The target is a DUF2958 domain-containing protein from Bacillota. The site of interest spans several strands, nearby loops and a helical stretch.

Target sequence: MVKLMTKRIEQSLLQHPLSSQNGKGFNAEIAVMFYNSEGPGTWILTEGEKQENGDWLLFGYCCIWEWEWGYVMLSELEELEFSIKEFKDAAGRKVKEYV

Starting binder, a nanobody (VHH): QVQLQESGGGLVQAGGSLRLSCTTSGRTSSIKSLSWFRQAPGEEREFVGAIFVKSGITYYADSVKGRFTISRDNAKNTFYLQMNSLKTEDTAVYYCAARLGLFASISAESYKYWGQGTQVTVSS

The two are predicted to dock like this:
Amino acid sequence: MVKLMTKRIEQSLLQHPLSSQNGKGFNAEIAVMFYNSEGPGTWILTEGEKQENGDWLLFGYCCIWEWEWGYVMLSELEELEFSIKEFKDAAGRKVKEYV
Amino acid sequence: QVQLQESGGGLVQAGGSLRLSCTTSGRTSSIKSLSWFRQAPGEEREFVGAIFVKSGITYYADSVKGRFTISRDNAKNTFYLQMNSLKTEDTAVYYCAARLGLFASISAESYKYWGQGTQVTVSS
């Protein structure tokens, strides 16, 4: 199991709580981007909220089979795919730069 | 491969409470998240909230946050939507929807498994 959370990622997500970028669509600022280095999966995450159990509920524009907006738990990304990595230098850029 | 059926709808006074059930059957162990949607007459289906089955973490649309609660009864393969402090604008047909992936999409078009819906009518 790969731990994806870092202090830098946490600080980025704290700047973009859930619902903070409503209405921006593809102009939303990226908080963190993950990808599967060994298969399908790209998660362009624009908002997040730390849960009481220490997990993170994340919102973004994501693709396994098709691109869609929605929610995912950080721990479930960490548990299902060992090959999940952060796409460095995406934070602060706009979703539209990668779609 | 997954079947969903809602129940528990009805007529309720504003300020009241109602609990909906979504009974699942088939390959229910494959359900990773379950979402509730609603549809008022002449409107598109609107995301209400979701539960991530493994973690039990829930998320709600702003319009219902603090008033609605999603939960699960593992023994019965049933999910609940507890609706408190109901308002007339909550009047709609309520649907449960499931997908097998981890992602809880806010788009109704992303879901293939739907219940038939249950009518909730909130009177003033």

Residues are numbered sequentially along each chain, not by an antibody scheme. All structures and binding outcomes here are computational estimates, not measurements. Each trial alters the template, the best design so far, which at first is the starting nanobody.

Q: The starting design has no reliable modelled pose, so the partners of its CDR3 residue Ser105 are unknown. What does S105N do?

A: It is predicted to diminish binding. The pose remains uncertain with the larger amide side chain, so no contact explains the drop.

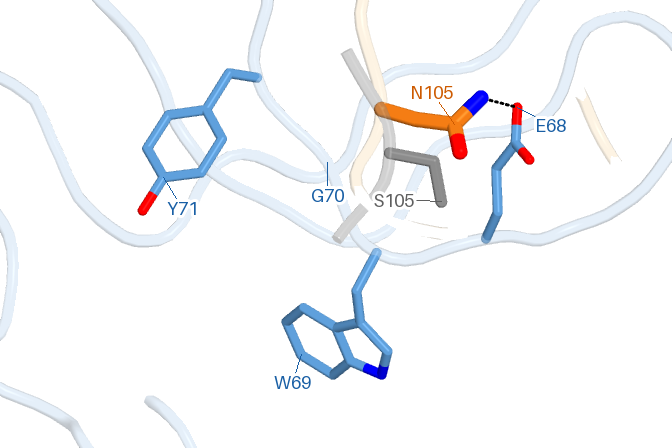
S105N, with the old side chain in gray, the new one in orange, and target Glu68, Trp69, Gly70 and Tyr71 in blue. The close-ups each come from a single predicted structure, whose polar contacts are dashed; the text follows the consensus of the predictions, so the two can differ.

Q: How does S105M fare, with a long, nonpolar side chain replacing the same serine?

A: Methionine is also predicted to diminish binding. Again the nanobody cannot be placed with confidence, and the template stands.

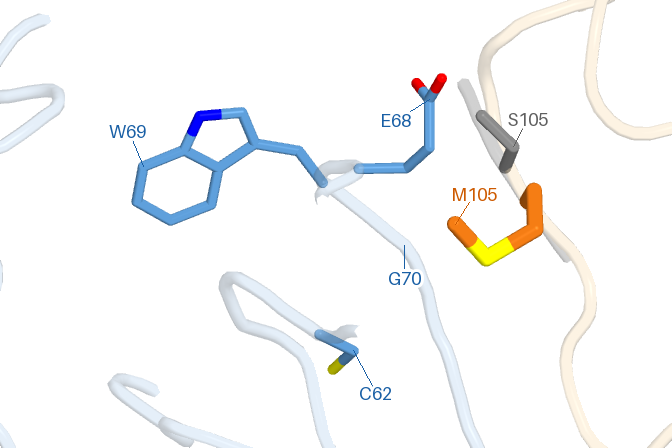
S105M beside target Cys62, Glu68, Trp69 and Gly70.

Q: S105K+S110Y gives CDR3 a positive charge and an aromatic ring in place of two serines whose contacts are unknown. What follows?

A: Together they diminish predicted binding. No dependable pose emerges, and the effects of the two changes cannot be separated.

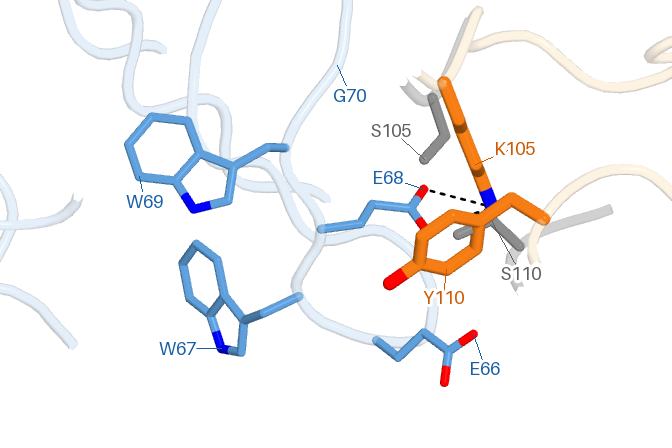
S105K+S110Y with the target stretch from Glu66 to Gly70.

Q: What happens with A104P, at a CDR3 alanine with no established partners?

A: Binding is predicted to diminish. Proline restricts the backbone and removes its amide hydrogen. Either might matter, but the pose is too uncertain to tell.

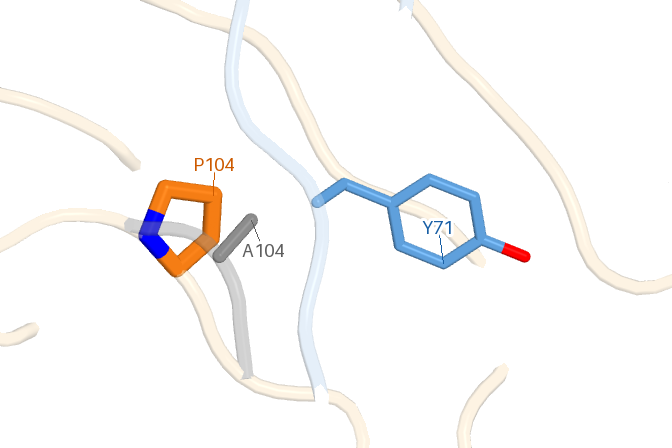
A104P next to target Tyr71.

Q: S55Y+S105K replaces one serine in CDR2 and another in CDR3, neither with known contacts. How does the pair compare with the template?

A: It is predicted to diminish binding, and the pose stays unresolved. Lys105 has not been tried alone, so it cannot take the blame.

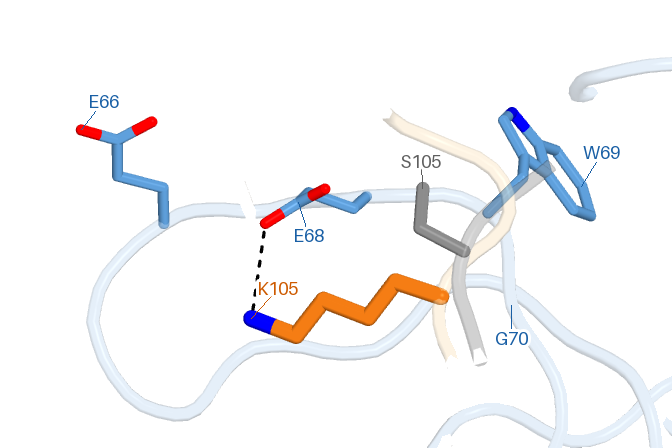
S105K near target Glu66, Glu68, Trp69 and Gly70.

Q: F52W+I106T enlarges a CDR2 ring and makes a CDR3 side chain smaller and more polar. Neither original residue has defined partners. What results?

A: Predicted binding diminishes, leaving the starting design as the template. Without a trustworthy pose, the cause remains open.

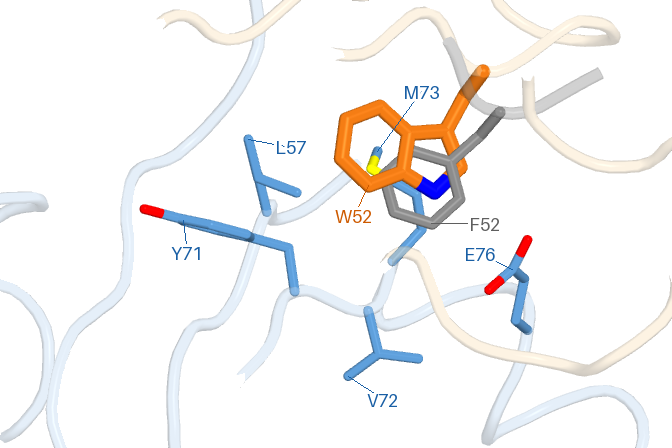
F52W among target Leu57, Tyr71, Val72, Met73 and Glu76.

Q: L102I swaps a CDR3 leucine, its contacts unknown, for its isomer. What is the effect?

A: The change is predicted to boost binding greatly and enters the template. The nanobody now has a credible pose, with Ile102 against target Val72, Glu76, Leu77 and Leu80. Isoleucine branches closer to the backbone than leucine, a shape that probably better fits this largely hydrophobic patch between strand and helix.

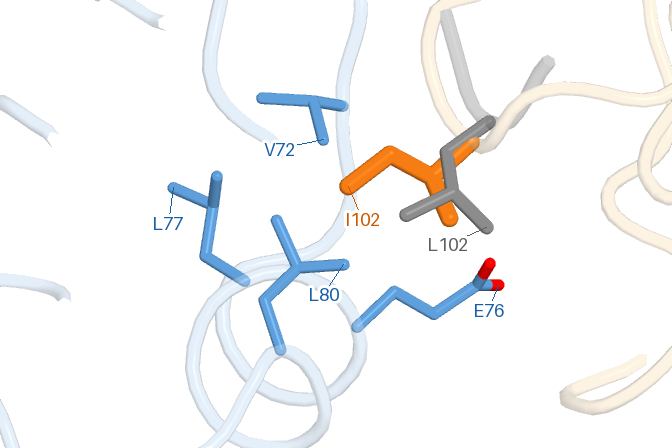
L102I with target Val72, Glu76, Leu77 and Leu80.

Q: The template's Ile102 rests on target Val72, Glu76, Leu77 and Leu80. What does I102N do?

A: It is predicted to diminish binding sharply. Asn102 retains only Glu76, and a new contact between framework Phe47 and target Tyr71 does not compensate. A polar amide likely makes a poor partner for the valine and leucines.

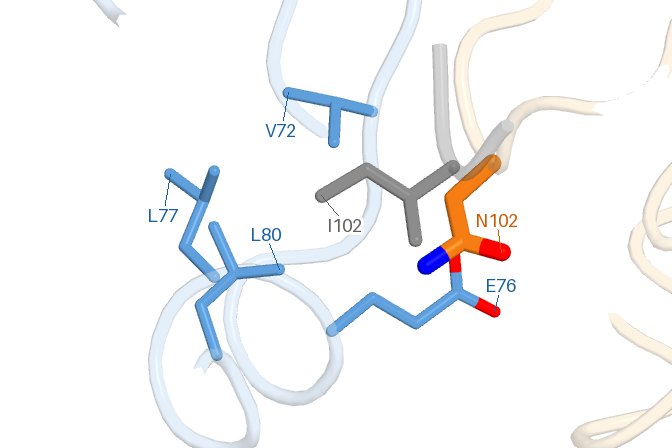
I102N with target Val72, Glu76, Leu77 and Leu80.

Q: Ile57 in CDR2 touches target Gln51 and Met73, while Ser110 in CDR3 hydrogen-bonds to target Glu68. How does I57V+S110K fare?

A: A large boost in binding is predicted, and both changes join the template. Val57 keeps the same partners. Lys110 lies along target Glu66 and Glu68, forming a salt bridge with Glu66 and a hydrogen bond to the Trp67 backbone, while binder Tyr59 loses its hydrogen bond to target Tyr71. A positive charge beside acidic residues is a plausible cause, though neither change is tested alone.

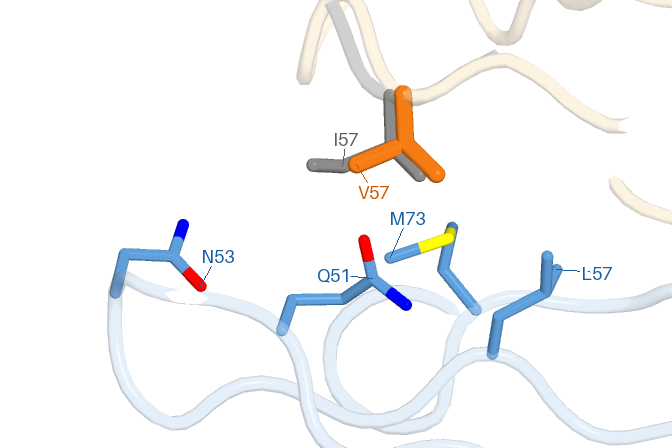
I57V near target Gln51, Asn53, Leu57 and Met73.

Q: Phe52 in CDR2 sits against target Leu57, Tyr71, Val72 and Met73. What comes of F52G?

A: Predicted binding diminishes steeply. Glycine makes no lasting contact with the target. Binder Tyr59 also lets go of target Leu18 and Ser19, and binder Ile102 of target Leu77. The ring apparently both covers a hydrophobic surface and helps seat the binder.

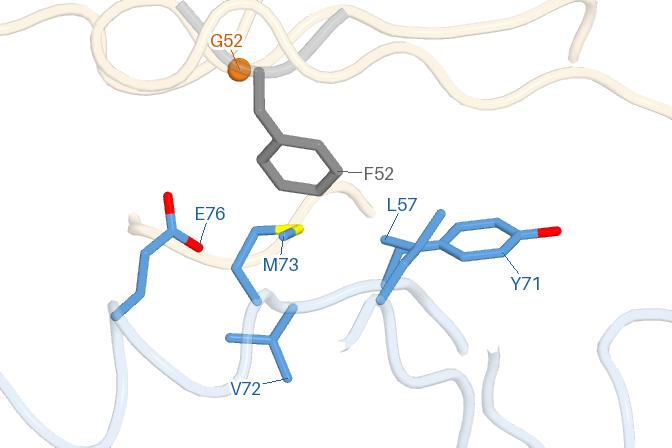
F52G among target Leu57, Tyr71, Val72 and Met73.

Q: In this template, Ser105 hydrogen-bonds to target Glu68 and the backbone of Trp69. What about S105I?

A: It is predicted to diminish binding greatly, and the pose becomes unreliable. Isoleucine's side chain can make neither bond. Since asparagine and methionine also fare poorly in the starting design, small size and a hydroxyl may both matter.

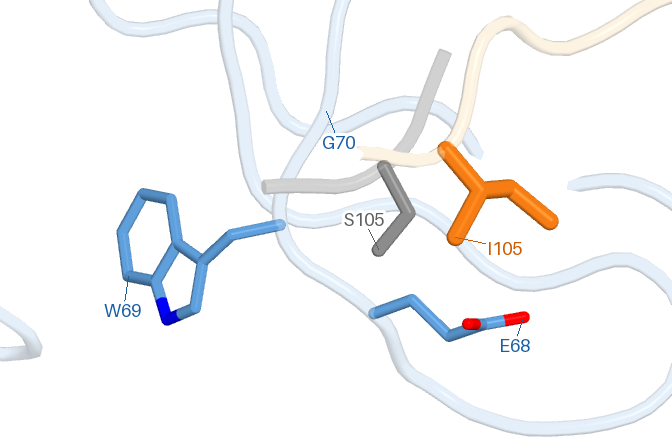
S105I beside target Glu68, Trp69 and Gly70.

Q: F52Y adds a hydroxyl to the binder ring that contacts target Leu57, Tyr71, Val72 and Met73. How does the design respond?

A: Binding is expected to diminish markedly. Tyr52 keeps Val72 and Met73 and hydrogen-bonds to the Tyr71 backbone, but no longer packs against Leu57 or Tyr71. Binder Tyr59 again loses target Leu18 and Ser19. Accommodating the hydroxyl may pull the ring out of its hydrophobic seat.

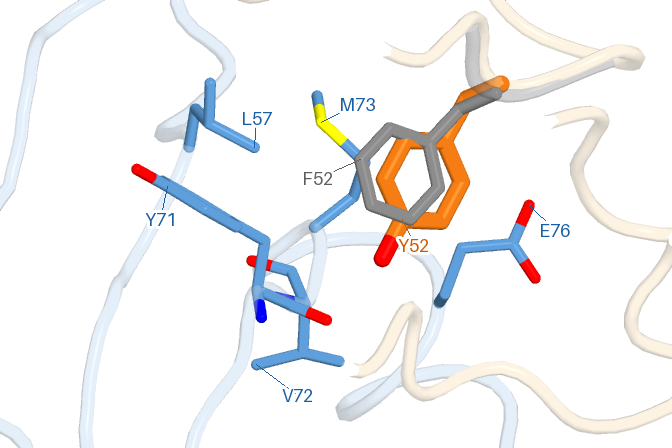
F52Y among target Leu57, Tyr71, Val72 and Met73.

Q: Ile106 in CDR3 nestles among target Phe59, Trp69 and Tyr71, and shares a backbone hydrogen bond with Trp69. What does I106Y do?

A: The change is predicted to diminish binding. Tyr106 preserves the backbone bond and the packing with Trp69 but loses Phe59 and Tyr71. A compact aliphatic group seems to fit between these rings better than another ring does.

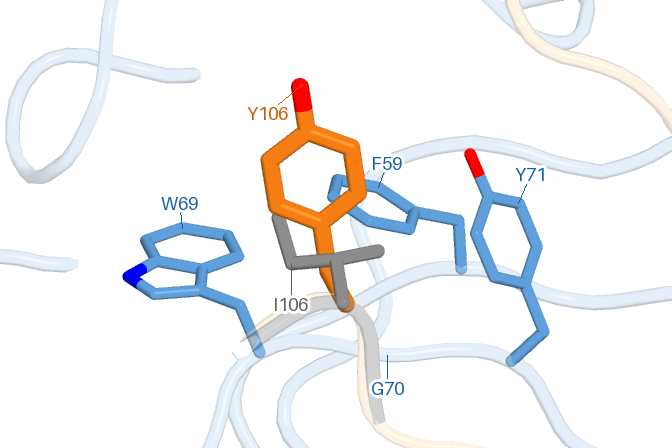
I106Y with target Phe59, Trp69, Gly70 and Tyr71.

Q: Arg99 in CDR3 forms a salt bridge with target Glu68. What is the outcome of R99F?

A: Modelled binding diminishes substantially. Phe99 only grazes Glu68, and binder Lys110 stops packing against target Glu66, although binder Tyr59 regains its hydrogen bond to target Tyr71. Losing the charge pair is the likeliest cause.

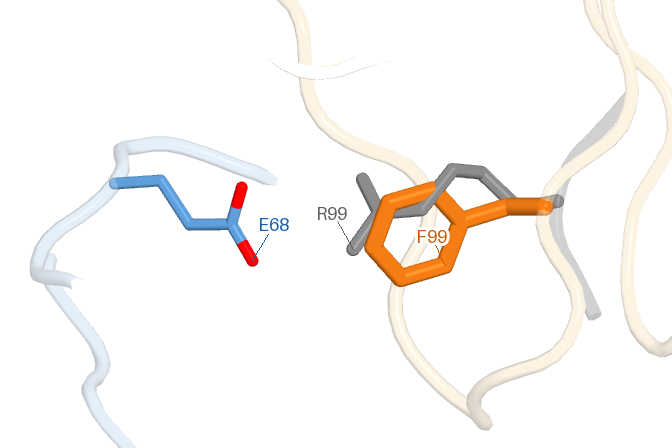
R99F next to target Glu68.

Q: I102W puts an indole where the binder's isoleucine meets target Val72, Glu76, Leu77 and Leu80. How does it compare?

A: Tryptophan is predicted to diminish binding strongly. It touches the same residues, so the contacts alone do not explain the result. Taken with leucine's showing, it suggests that shape matters here as well as hydrophobicity.

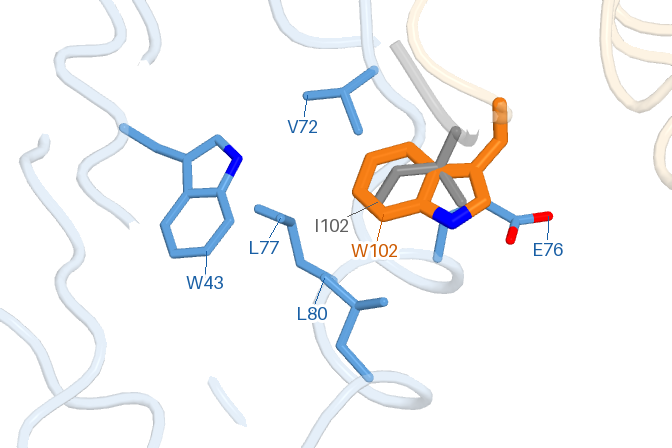
I102W with target Trp43, Val72, Glu76, Leu77 and Leu80.

Q: Tyr59 in CDR2 leans on target Leu18, Leu57 and Tyr71 and hydrogen-bonds to Ser19. What does Y59S do?

A: It is predicted to boost binding and is carried forward. Ser59 touches only Tyr71, so its contacts do not account for the gain. Perhaps the smaller residue lets its neighbours settle more comfortably.

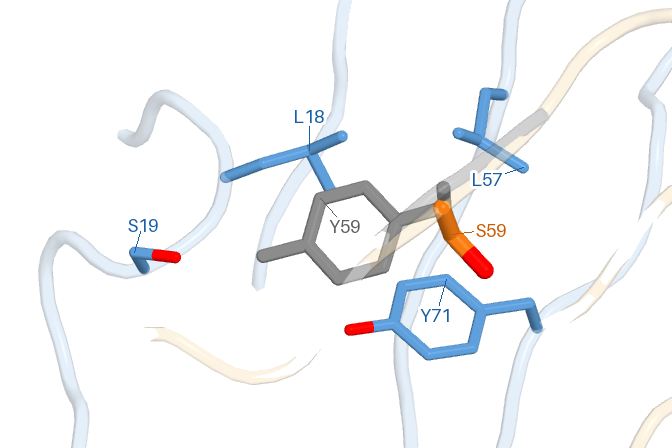
Y59S near target Leu18, Ser19, Leu57 and Tyr71.

The best design overall carries I57V+Y59S+L102I+S110K. It has a confidently modelled interface and is predicted to bind far better than the start.

Final sequence: QVQLQESGGGLVQAGGSLRLSCTTSGRTSSIKSLSWFRQAPGEEREFVGAIFVKSGVTSYADSVKGRFTISRDNAKNTFYLQMNSLKTEDTAVYYCAARLGIFASISAEKYKYWGQGTQVTVSS

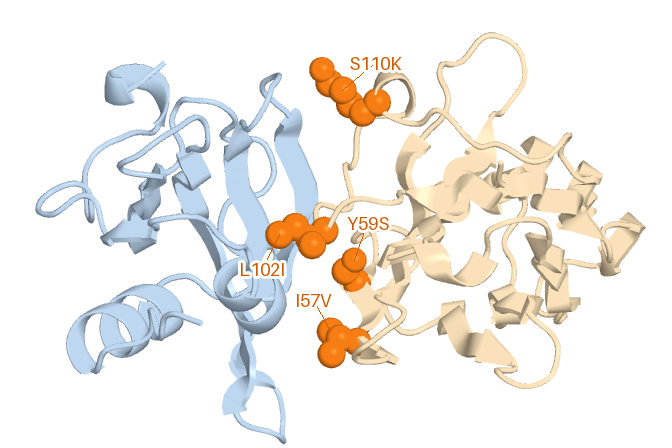
The whole final complex, with the target in pale blue, the binder in pale orange, and side chains that differ from the start as orange spheres.

The predictions favor a binder whose CDR3 runs along the target strand from Glu68 to Val72, with binder Ala104 and Ile106 making backbone hydrogen bonds and Phe103 packing across it. They prefer isoleucine at binder position 102 for the patch between strand and helix, serine at 105 for its hydrogen bonds, and isoleucine at 106 among the target's aromatic rings. Positive side chains at 99 and 110 suit target Glu68 and Glu66, although the gain with Lys110 is not separated from that of Val57.

In CDR2, they favor phenylalanine at 52 against target Leu57, Tyr71, Val72 and Met73, and serine over tyrosine at 59. Binder Lys54 pairs with target Glu79, and framework Asp62 and Lys65 hydrogen-bond to target Ser19, but no trial probes these contacts. The changes to avoid, by these predictions, are leucine, asparagine or tryptophan at 102, proline at 104, larger residues at 105, tyrosine at 106, phenylalanine in place of the charge at 99, and removing or hydroxylating the ring at 52.